# Minibinder design against transcription elongation factor GreAB from Bacteroidota

Target sequence: MVRQGKDKRPVCSFYSGSGQDQLIVLGALRIYSTIQSIFLTLIALEMKDNIQITELDYVRLCGLVNSVKNLKTVELKNLSFLGEEIKRAERVSSEQIAPDFVTMNSQVEVIDLDTGRPMVVKLVYPKNADFKVGNISVLSPLGAALLGYRTGSIISFEVPKGIKRMEIKRILYQPEANGEYLV

Starting binder sequence: MFSEEENEAMLQRQLRRMAASGFTERERRIFYRMSKALYRFLKGLPEFAGMTVEEFDQMLSEVVEALKQ

Computed backbone of the complex, before any changes:
């Protein structure tokens, strides 16, 4: 008999079928819960990805962020984003930071995940920005996204078309790894 | 399944609530990107063909509440 009694439970009105209809509904609820749990795990891991910044870079970057308070227009979003990143960063001495973290004045190779194309950039303070030689400002979308991440990280930043994703492939030069703590 | 436009409107409301709750811009960017990917993933599953924007909104709201931990 495929019918249940006519009580007020909503499940018996949905499918008018056998116990296999109930198993299908329970299976769908289990898939929903599983997907939600996996999504929560993945998003929590992504949000906990910590960056490291040297104490010297931290002090200099705080000075930079505070010195541009009077600018209203162009880069307020990038400046606010940079401020949030340096605030959350783990601060490490220049002598202790591992060589696989991107620090100020590091030269890195990144891979554009949409095209597979590599590019080499140097992360610099704005005064030293020069796109023609690959020196990108820490106030640029790419520069702010690079700071403090390690090799193998996938970073993302806004471009006019949407979100661009890149992998930090390797660090070609890190000042701290070469004993240059004051550059 | 509900449209990209309905999803976008719902996500923008979620992002505003997250900002009010103290989530940083970085956290909101991650949430937006991953939630759009989840929407497109579920849209390809027959089991979720009938999911409403309100049901997806509830799924995401429960995730946001868990992240406040």
């Amino acid at each position: 008999m495929v019918r249940q009694g006519k009580d007020k439970r909503p499940v018996c009105s949905f499918y008018s079928g056998s116990g296999q209809d109930q198993l299908i509904v329970l299976g769908a609820l289990r898939i929903y819960s599983t997907i939600q749990s996996i999504f929560l795990t993945l998003i929590a891991l992504e949000m906990k990805d910590n960056i490291q910044i040297t104490e010297l870079d931290y002090v200099r970057l705080c000075g930079l962020v505070n010195s541009v308070k009077n600018l209203k227009t162009v880069e307020l979003k990038n400046l606010s984003f940079l401020g949030e990143e340096i605030k959350r960063a783990e601060r490490v001495s220049s002598e202790q930071i591992a060589p696989d973290f991107v620090t100020m004045n590091s030269q890195v190779e990144v891979i554009d995940l949409d095209t597979g194309r590599p590019m080499v950039v140097k992360l610099v303070y704005p005064k030293n920005a020069d796109f023609k030689v690959g020196n990108i400002s820490v106030l640029s979308p790419l520069g702010a996204a690079l700071l403090g991440y390690r090799t193998g990280s996938i970073i993302s930043f806004e471009v006019p078309k949407g979100i661009k994703r890149m992998e930090i492939k390797r660090i070609l030069y890190q000042p701290e790894a070469n004993g240059e703590y004051l550059v | 399944m509900f449209s990209e436009e309905e999803n976008e409107a719902m996500l923008q409301r979620q992002l505003r609530r997250m900002a009010a709750s103290g989530f940083t811009e970085r956290e909101r960017r991650i949430f937006y990107r991953m939630s759009k990917a989840l929407y497109r993933f579920l849209k390809g599953l027959p089991e979720f063909a009938g999911m409403t924007v309100e049901e997806f909104d509830q799924m995401l709201s429960e995730v946001v509440e868990a992240l406040k931990q």

All structures and binding effects described here were computed, and none was measured.

## Along the target's central helix

Step 1 changed the binder's methionine 59 to isoleucine, which was predicted to be neutral. Met59, in helix 3, lay against the target's Tyr32 and Gln36 and made a backbone hydrogen bond to Gln36. The branched isoleucine kept the packing but lost that bond, while the binder's Glu55 picked up a hydrogen bond to the same tyrosine. These shifts may have offset each other, and Met59 stayed.

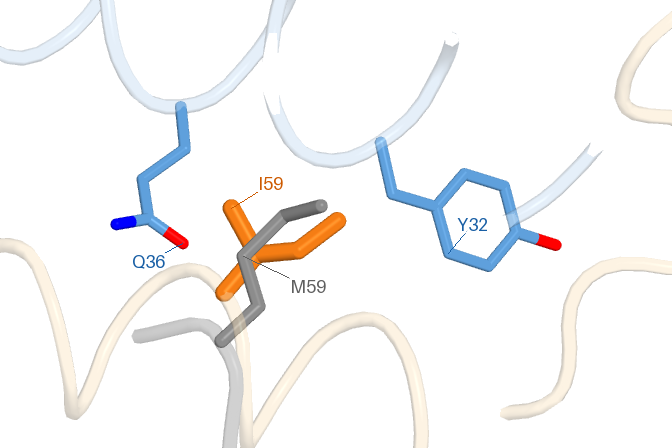
Methionine 59 to isoleucine beside target Tyr32 and Gln36, with the old side chain in gray, the new one in orange and the target's residues in blue. Only one of the repeated predictions is pictured each time, with dashes for its possible hydrogen bonds; a bond that most other predictions lack is treated as absent in the text.

Step 2, methionine 34 to leucine in binder helix 2, left predicted affinity about the same. Met34 rested on the target's Phe39, Leu42, Ile43 and Glu46. The shorter leucine no longer reached Leu42, but it still offered a hydrophobic surface to the rest of this mostly nonpolar patch. The change was not kept.

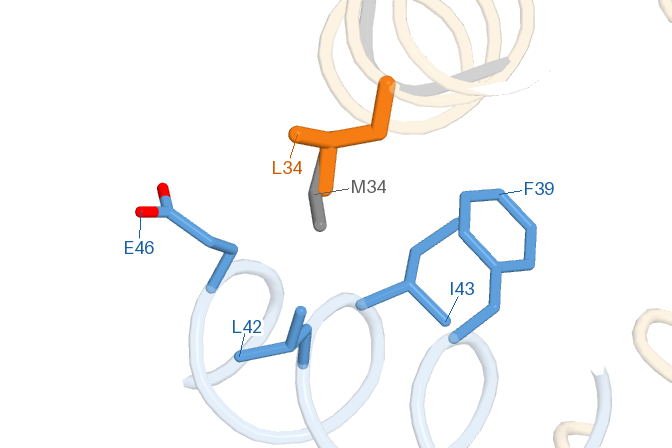
Methionine 34 to leucine near target Phe39, Leu42, Ile43 and Glu46, with the old binder superimposed on the new pose.

In step 3, changing glutamate 62 to glutamine in binder helix 3 had essentially no predicted effect. Both side chains hydrogen-bonded to the target's Gln36. An amide can serve that uncharged partner much as a carboxylate can, so the negative charge appeared unnecessary. The parent sequence kept Glu62.

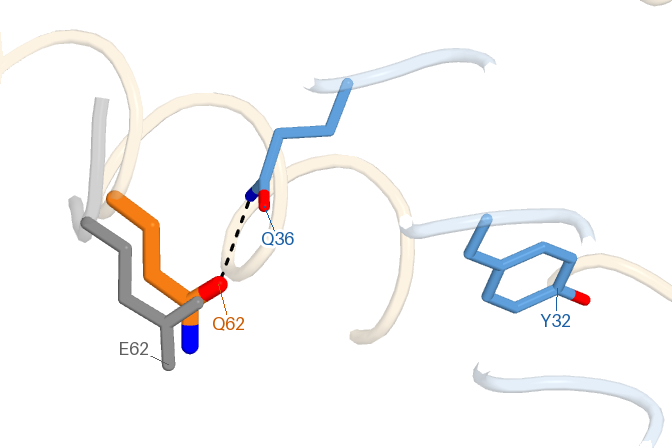
Glutamate 62 to glutamine, shown with target Tyr32 and Gln36.

## Around target Glu46 and the neighboring strands

Step 4 changed isoleucine 30 to glutamate in binder helix 2, and the design was predicted to bind about as well as the parent sequence. Ile30 had nestled against the target's Glu46 and Met47. Glutamate gave up that packing and brought its negative charge close to Glu46, but formed a hydrogen bond to target Ser156. The new bond may have made up for the costs, and Ile30 was retained.

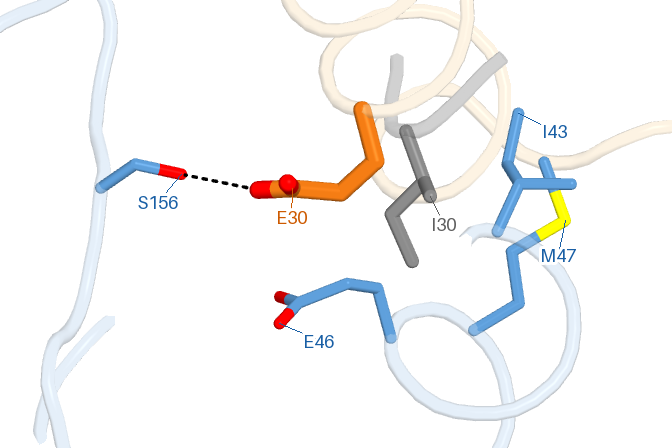
Isoleucine 30 to glutamate among target Ile43, Glu46, Met47 and Ser156.

Step 5, arginine 33 to tyrosine in the same helix, was predicted to strengthen binding. Arg33 had formed a salt bridge with the target's Glu46. Tyrosine replaced this with a hydrogen bond and also lay against Ser156 and Arg165 on the target's strands. An aromatic ring probably suited the neighborhood of Arg165 better than another positive charge did. Elsewhere, the binder's Glu25 now sat near target Glu158 instead of Glu84. The Tyr33 design became the parent sequence.

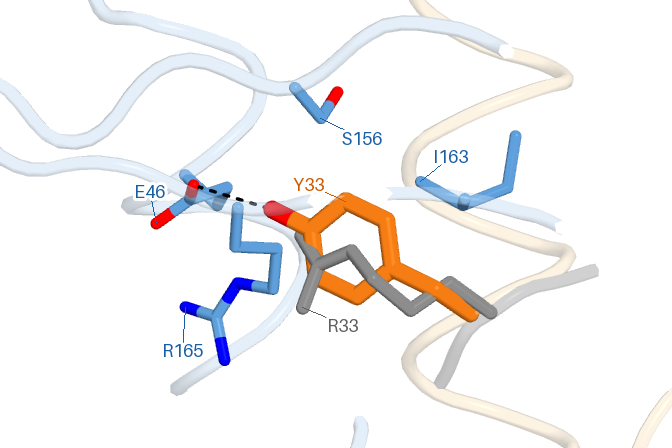
Arginine 33 to tyrosine, with target Glu46, Ser156, Ile163 and Arg165.

Step 6 changed the binder's methionine 34 to tyrosine, and predicted affinity increased. The ring preserved methionine's packing on the target's Phe39, Leu42, Ile43 and Glu46, and the tyrosine added hydrogen bonds to Glu46 and Arg165. The site seemed to reward a nonpolar body with a hydroxyl tip, which neither methionine nor leucine could supply.

The surrounding binder residues adjusted. Tyr33 lost its bond to target Glu46 and its contact with Ser156, Ile30 gained packing on Ile43 as Phe31 lost it, and Arg29 reached Ile163. Tyr34 was carried forward with Tyr33.

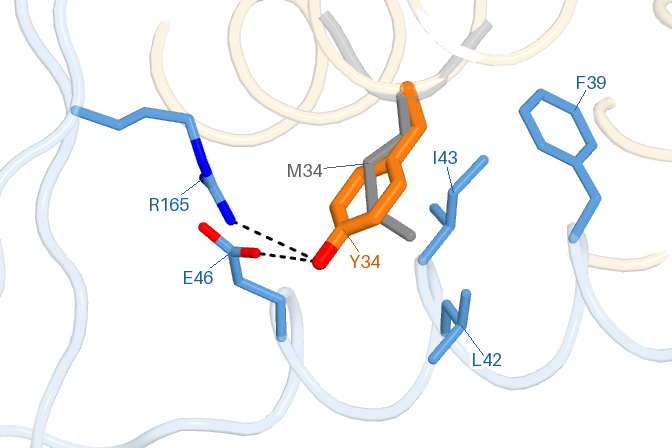
Methionine 34 to tyrosine among target Phe39, Leu42, Ile43, Glu46 and Arg165.

## The patch around target Phe39 and Leu40

In step 7, changing the binder's methionine 59 to phenylalanine was predicted to be neutral. The larger ring kept methionine's contacts with the target's Tyr32 and Gln36, including the backbone hydrogen bond, and extended to Ile35 and Phe39. Meanwhile, some packing in binder helix 2 disappeared, including that of Ile30 on target Ile43. Gains at one site may have been paid for at another, and the change was dropped.

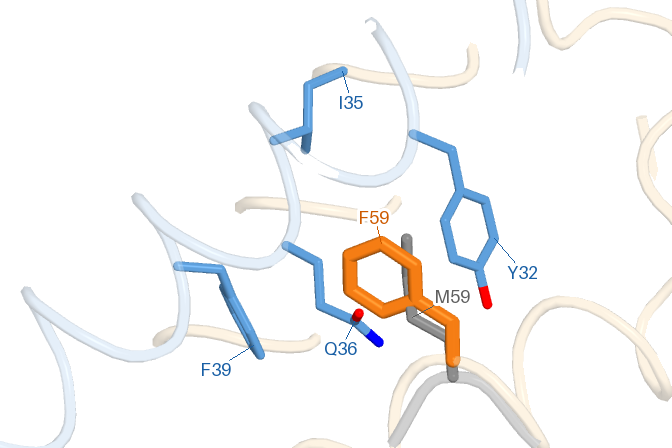
Methionine 59 to phenylalanine against target Tyr32, Ile35, Gln36 and Phe39.

Step 8, serine 35 to threonine in binder helix 2, made little difference to predicted binding. Serine only grazed the target's Phe39, and threonine's extra methyl group did not turn this into a firm contact. Ser35 remained.

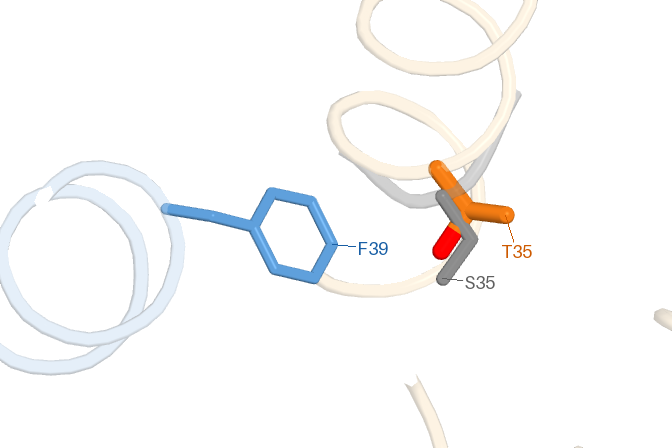
Serine 35 to threonine near target Phe39.

Step 9 changed alanine 66 to glutamate in binder helix 3, with a neutral predicted effect. Both residues leaned on the target's Leu40. Glutamate's methylene groups could plausibly stand in for alanine's methyl, but its charge found no steady partner. The parent sequence kept Ala66.

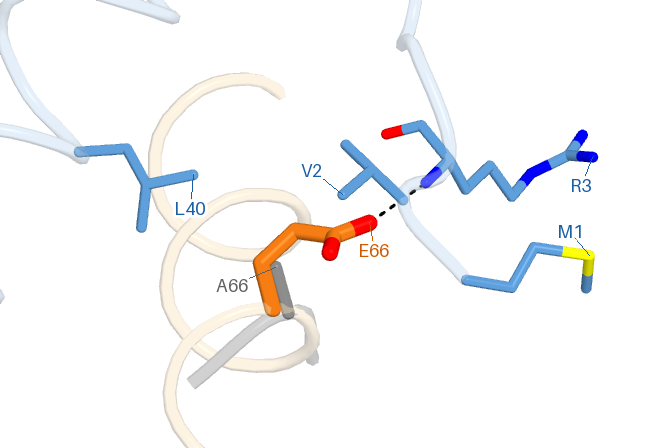
Alanine 66 to glutamate, shown with target Met1, Val2, Arg3 and Leu40.

## The helix carrying target Phe81 and Glu84

Step 10, glutamate 25 to glutamine in binder helix 2, was predicted to be beneficial. Glu25 had rested on the target's Phe81 and made a backbone hydrogen bond to Glu84, with its charge close to that of Glu158. Glutamine kept the packing and the bond, removed the like-charge pairing, and added a hydrogen bond to Ser80 and packing on Glu84. The binder's Arg29 also gained a hydrogen bond to the backbone of target Ser156 and contact with Phe157.

An uncharged amide, able both to donate and to accept hydrogen bonds, likely fitted these acidic surroundings better than a carboxylate. Gln25 joined the parent sequence.

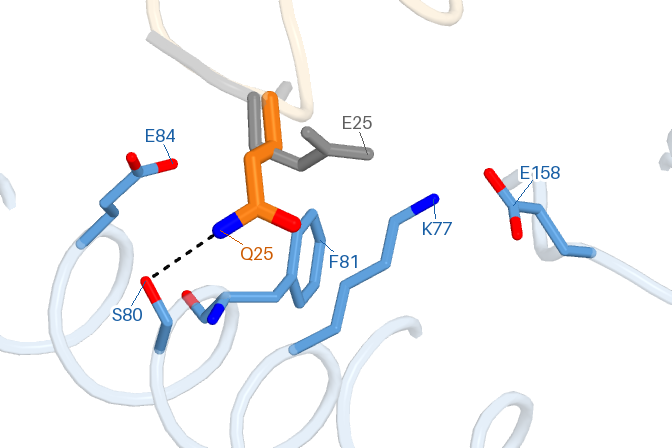
Glutamate 25 to glutamine, with target Lys77, Ser80, Phe81, Glu84 and Glu158.

## Binder helix 3 and the preceding loop

Step 11 changed the binder's glutamate 62 to alanine, and predicted affinity held roughly steady. Alanine could not hydrogen-bond to the target's Gln36 and hardly reached it. Together with the glutamine result, this suggested that the bond contributed little, perhaps because water could replace it. Glu62 was left in place.

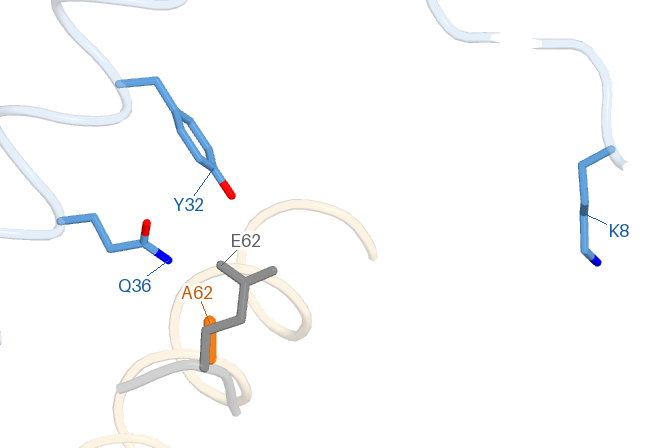
Glutamate 62 to alanine, shown with target Lys8, Tyr32 and Gln36.

In step 12, glycine 50 to leucine in the binder's loop was predicted to neither strengthen nor weaken binding. Glycine had no lasting contact with the target. Leu50 made a backbone hydrogen bond to target Ser13, and the binder's Phe48 gained packing on Phe14. The contacts did not explain why these additions brought no gain, and Gly50 stayed.

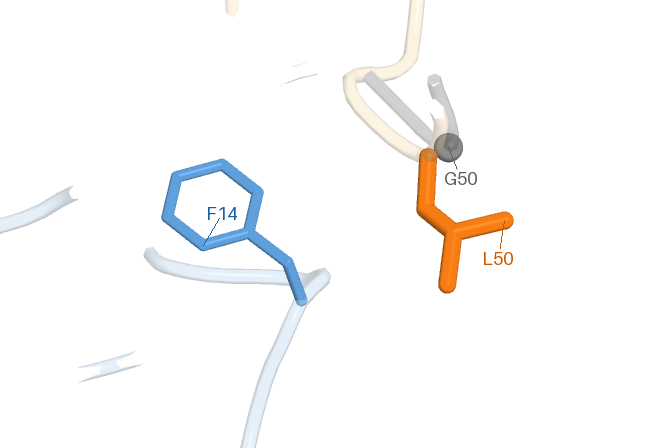
Glycine 50 to leucine near target Phe14.

Step 13 revisited methionine 59 to phenylalanine, now in the binder carrying Gln25, and the predicted effect was again neutral. The ring once more added target Ile35 and Phe39 to the contacts with Tyr32 and Gln36. However, the binder's Phe31 lost Phe39 and its Phe41 lost Ile35, so Phe59 seemed to take over surface that was already covered. The change was not adopted.

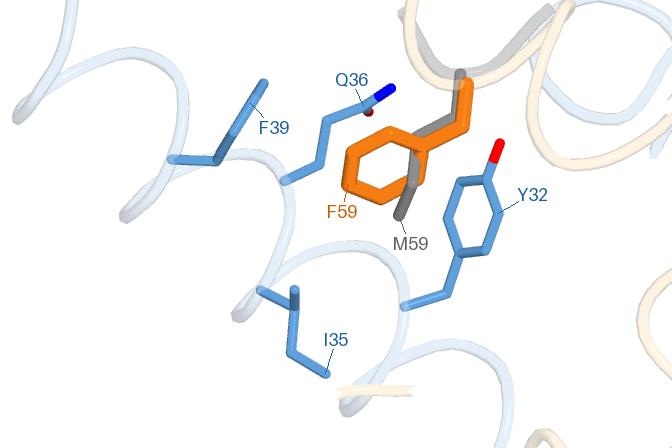
Methionine 59 to phenylalanine in the Gln25 binder, against target Tyr32, Ile35, Gln36 and Phe39.

## The middle of binder helix 2

Step 14 changed the binder's tyrosine 33 to leucine, and the design was predicted to bind worse. Tyr33 had lain against the target's Arg165, whereas leucine sat on Phe157, Glu158 and Ile163. The binder's Gln25 lost its packing on target Phe81, and Arg29 lost its hold on Ser156. A new salt bridge from binder Arg26 to target Glu85, and packing of Tyr34 on Arg165, apparently did not compensate.

Since tyrosine had outperformed both arginine and leucine here, its flat ring beside Arg165 may have helped seat this end of the helix. Tyr33 was retained.

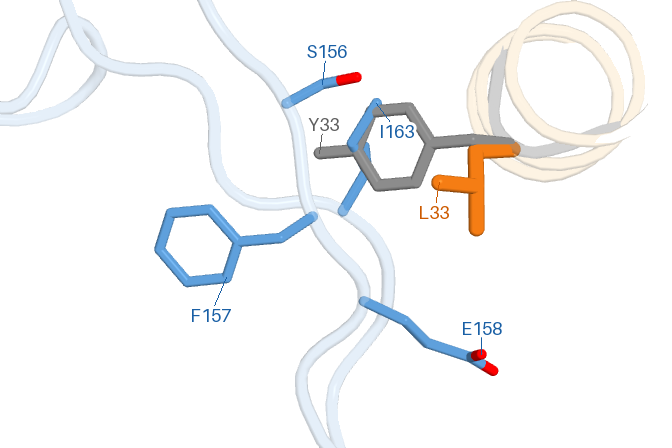
Tyrosine 33 to leucine near target Ser156, Phe157, Glu158 and Ile163, with the old binder superimposed on the new pose.

Step 15, leucine 38 to isoleucine in the binder, was predicted to be neutral. Both isomers packed against the target's Phe39. The binder's Ala37 gained contact with that ring, while Phe31 and Leu60 lost it and Phe48 lost target Ile35. The hydrophobic patch seemed to tolerate this reshuffling, and Leu38 was kept.

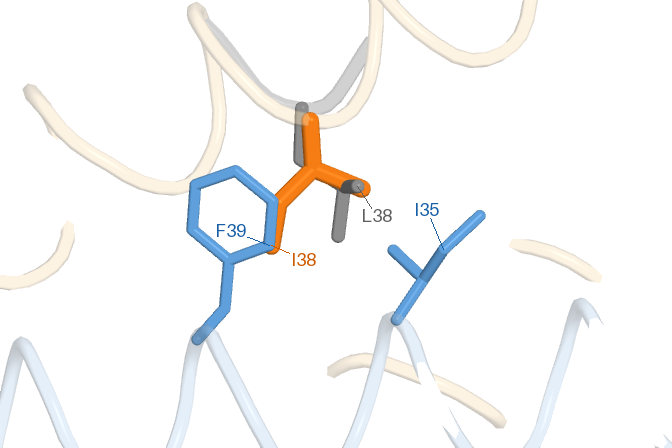
Leucine 38 to isoleucine beside target Ile35 and Phe39.

## The resulting interface

The best design was the parent sequence established in step 10, which combined glutamate 25 to glutamine, arginine 33 to tyrosine and methionine 34 to tyrosine. It was predicted to bind far better than the starting design, and its interface was modelled with confidence.

Final binder sequence: MFSEEENEAMLQRQLRRMAASGFTQRERRIFYYYSKALYRFLKGLPEFAGMTVEEFDQMLSEVVEALKQ

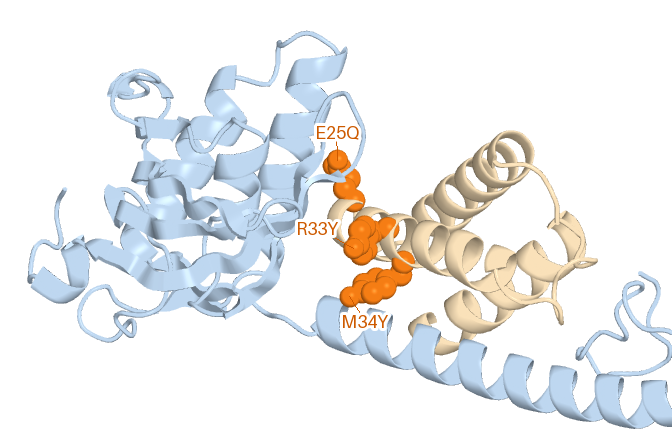
The whole final complex, with the target in pale blue, the binder in pale orange and the side chains that differ from the start as orange spheres.

## What the predictions favored

The modelled interface rested on hydrophobic coverage of the target's helix from Ile31 to Met47. Binder Phe41, Leu42 and Phe48 covered Ile35, while Phe31, Leu38, Leu60 and Val63 surrounded Phe39, and Leu67 spanned Leu40 to Met47. At the polar end, binder Arg26 hydrogen-bonded to target Tyr149 and the backbone of Glu46, Met47 and Asp49, and Arg29 bridged Phe81 and the strands. Of these binder positions only 38 was varied, so their importance was inferred from contacts.

The gains all came in binder helix 2. The predictions favored an uncharged amide at position 25, facing target Ser80, Phe81 and Glu84, and an aromatic ring at 33, against Arg165. At 34 they favored a tyrosine that could pack on the hydrophobic helix while hydrogen-bonding to Glu46 and Arg165.

The changes tried at binder positions 30, 35, 38, 50, 59, 62 and 66 made little predicted difference, and extra bulk over already covered surface brought no gain. The choices to avoid were glutamate at 25, arginine or leucine at 33, and a side chain at 34 that offered hydrophobic packing alone.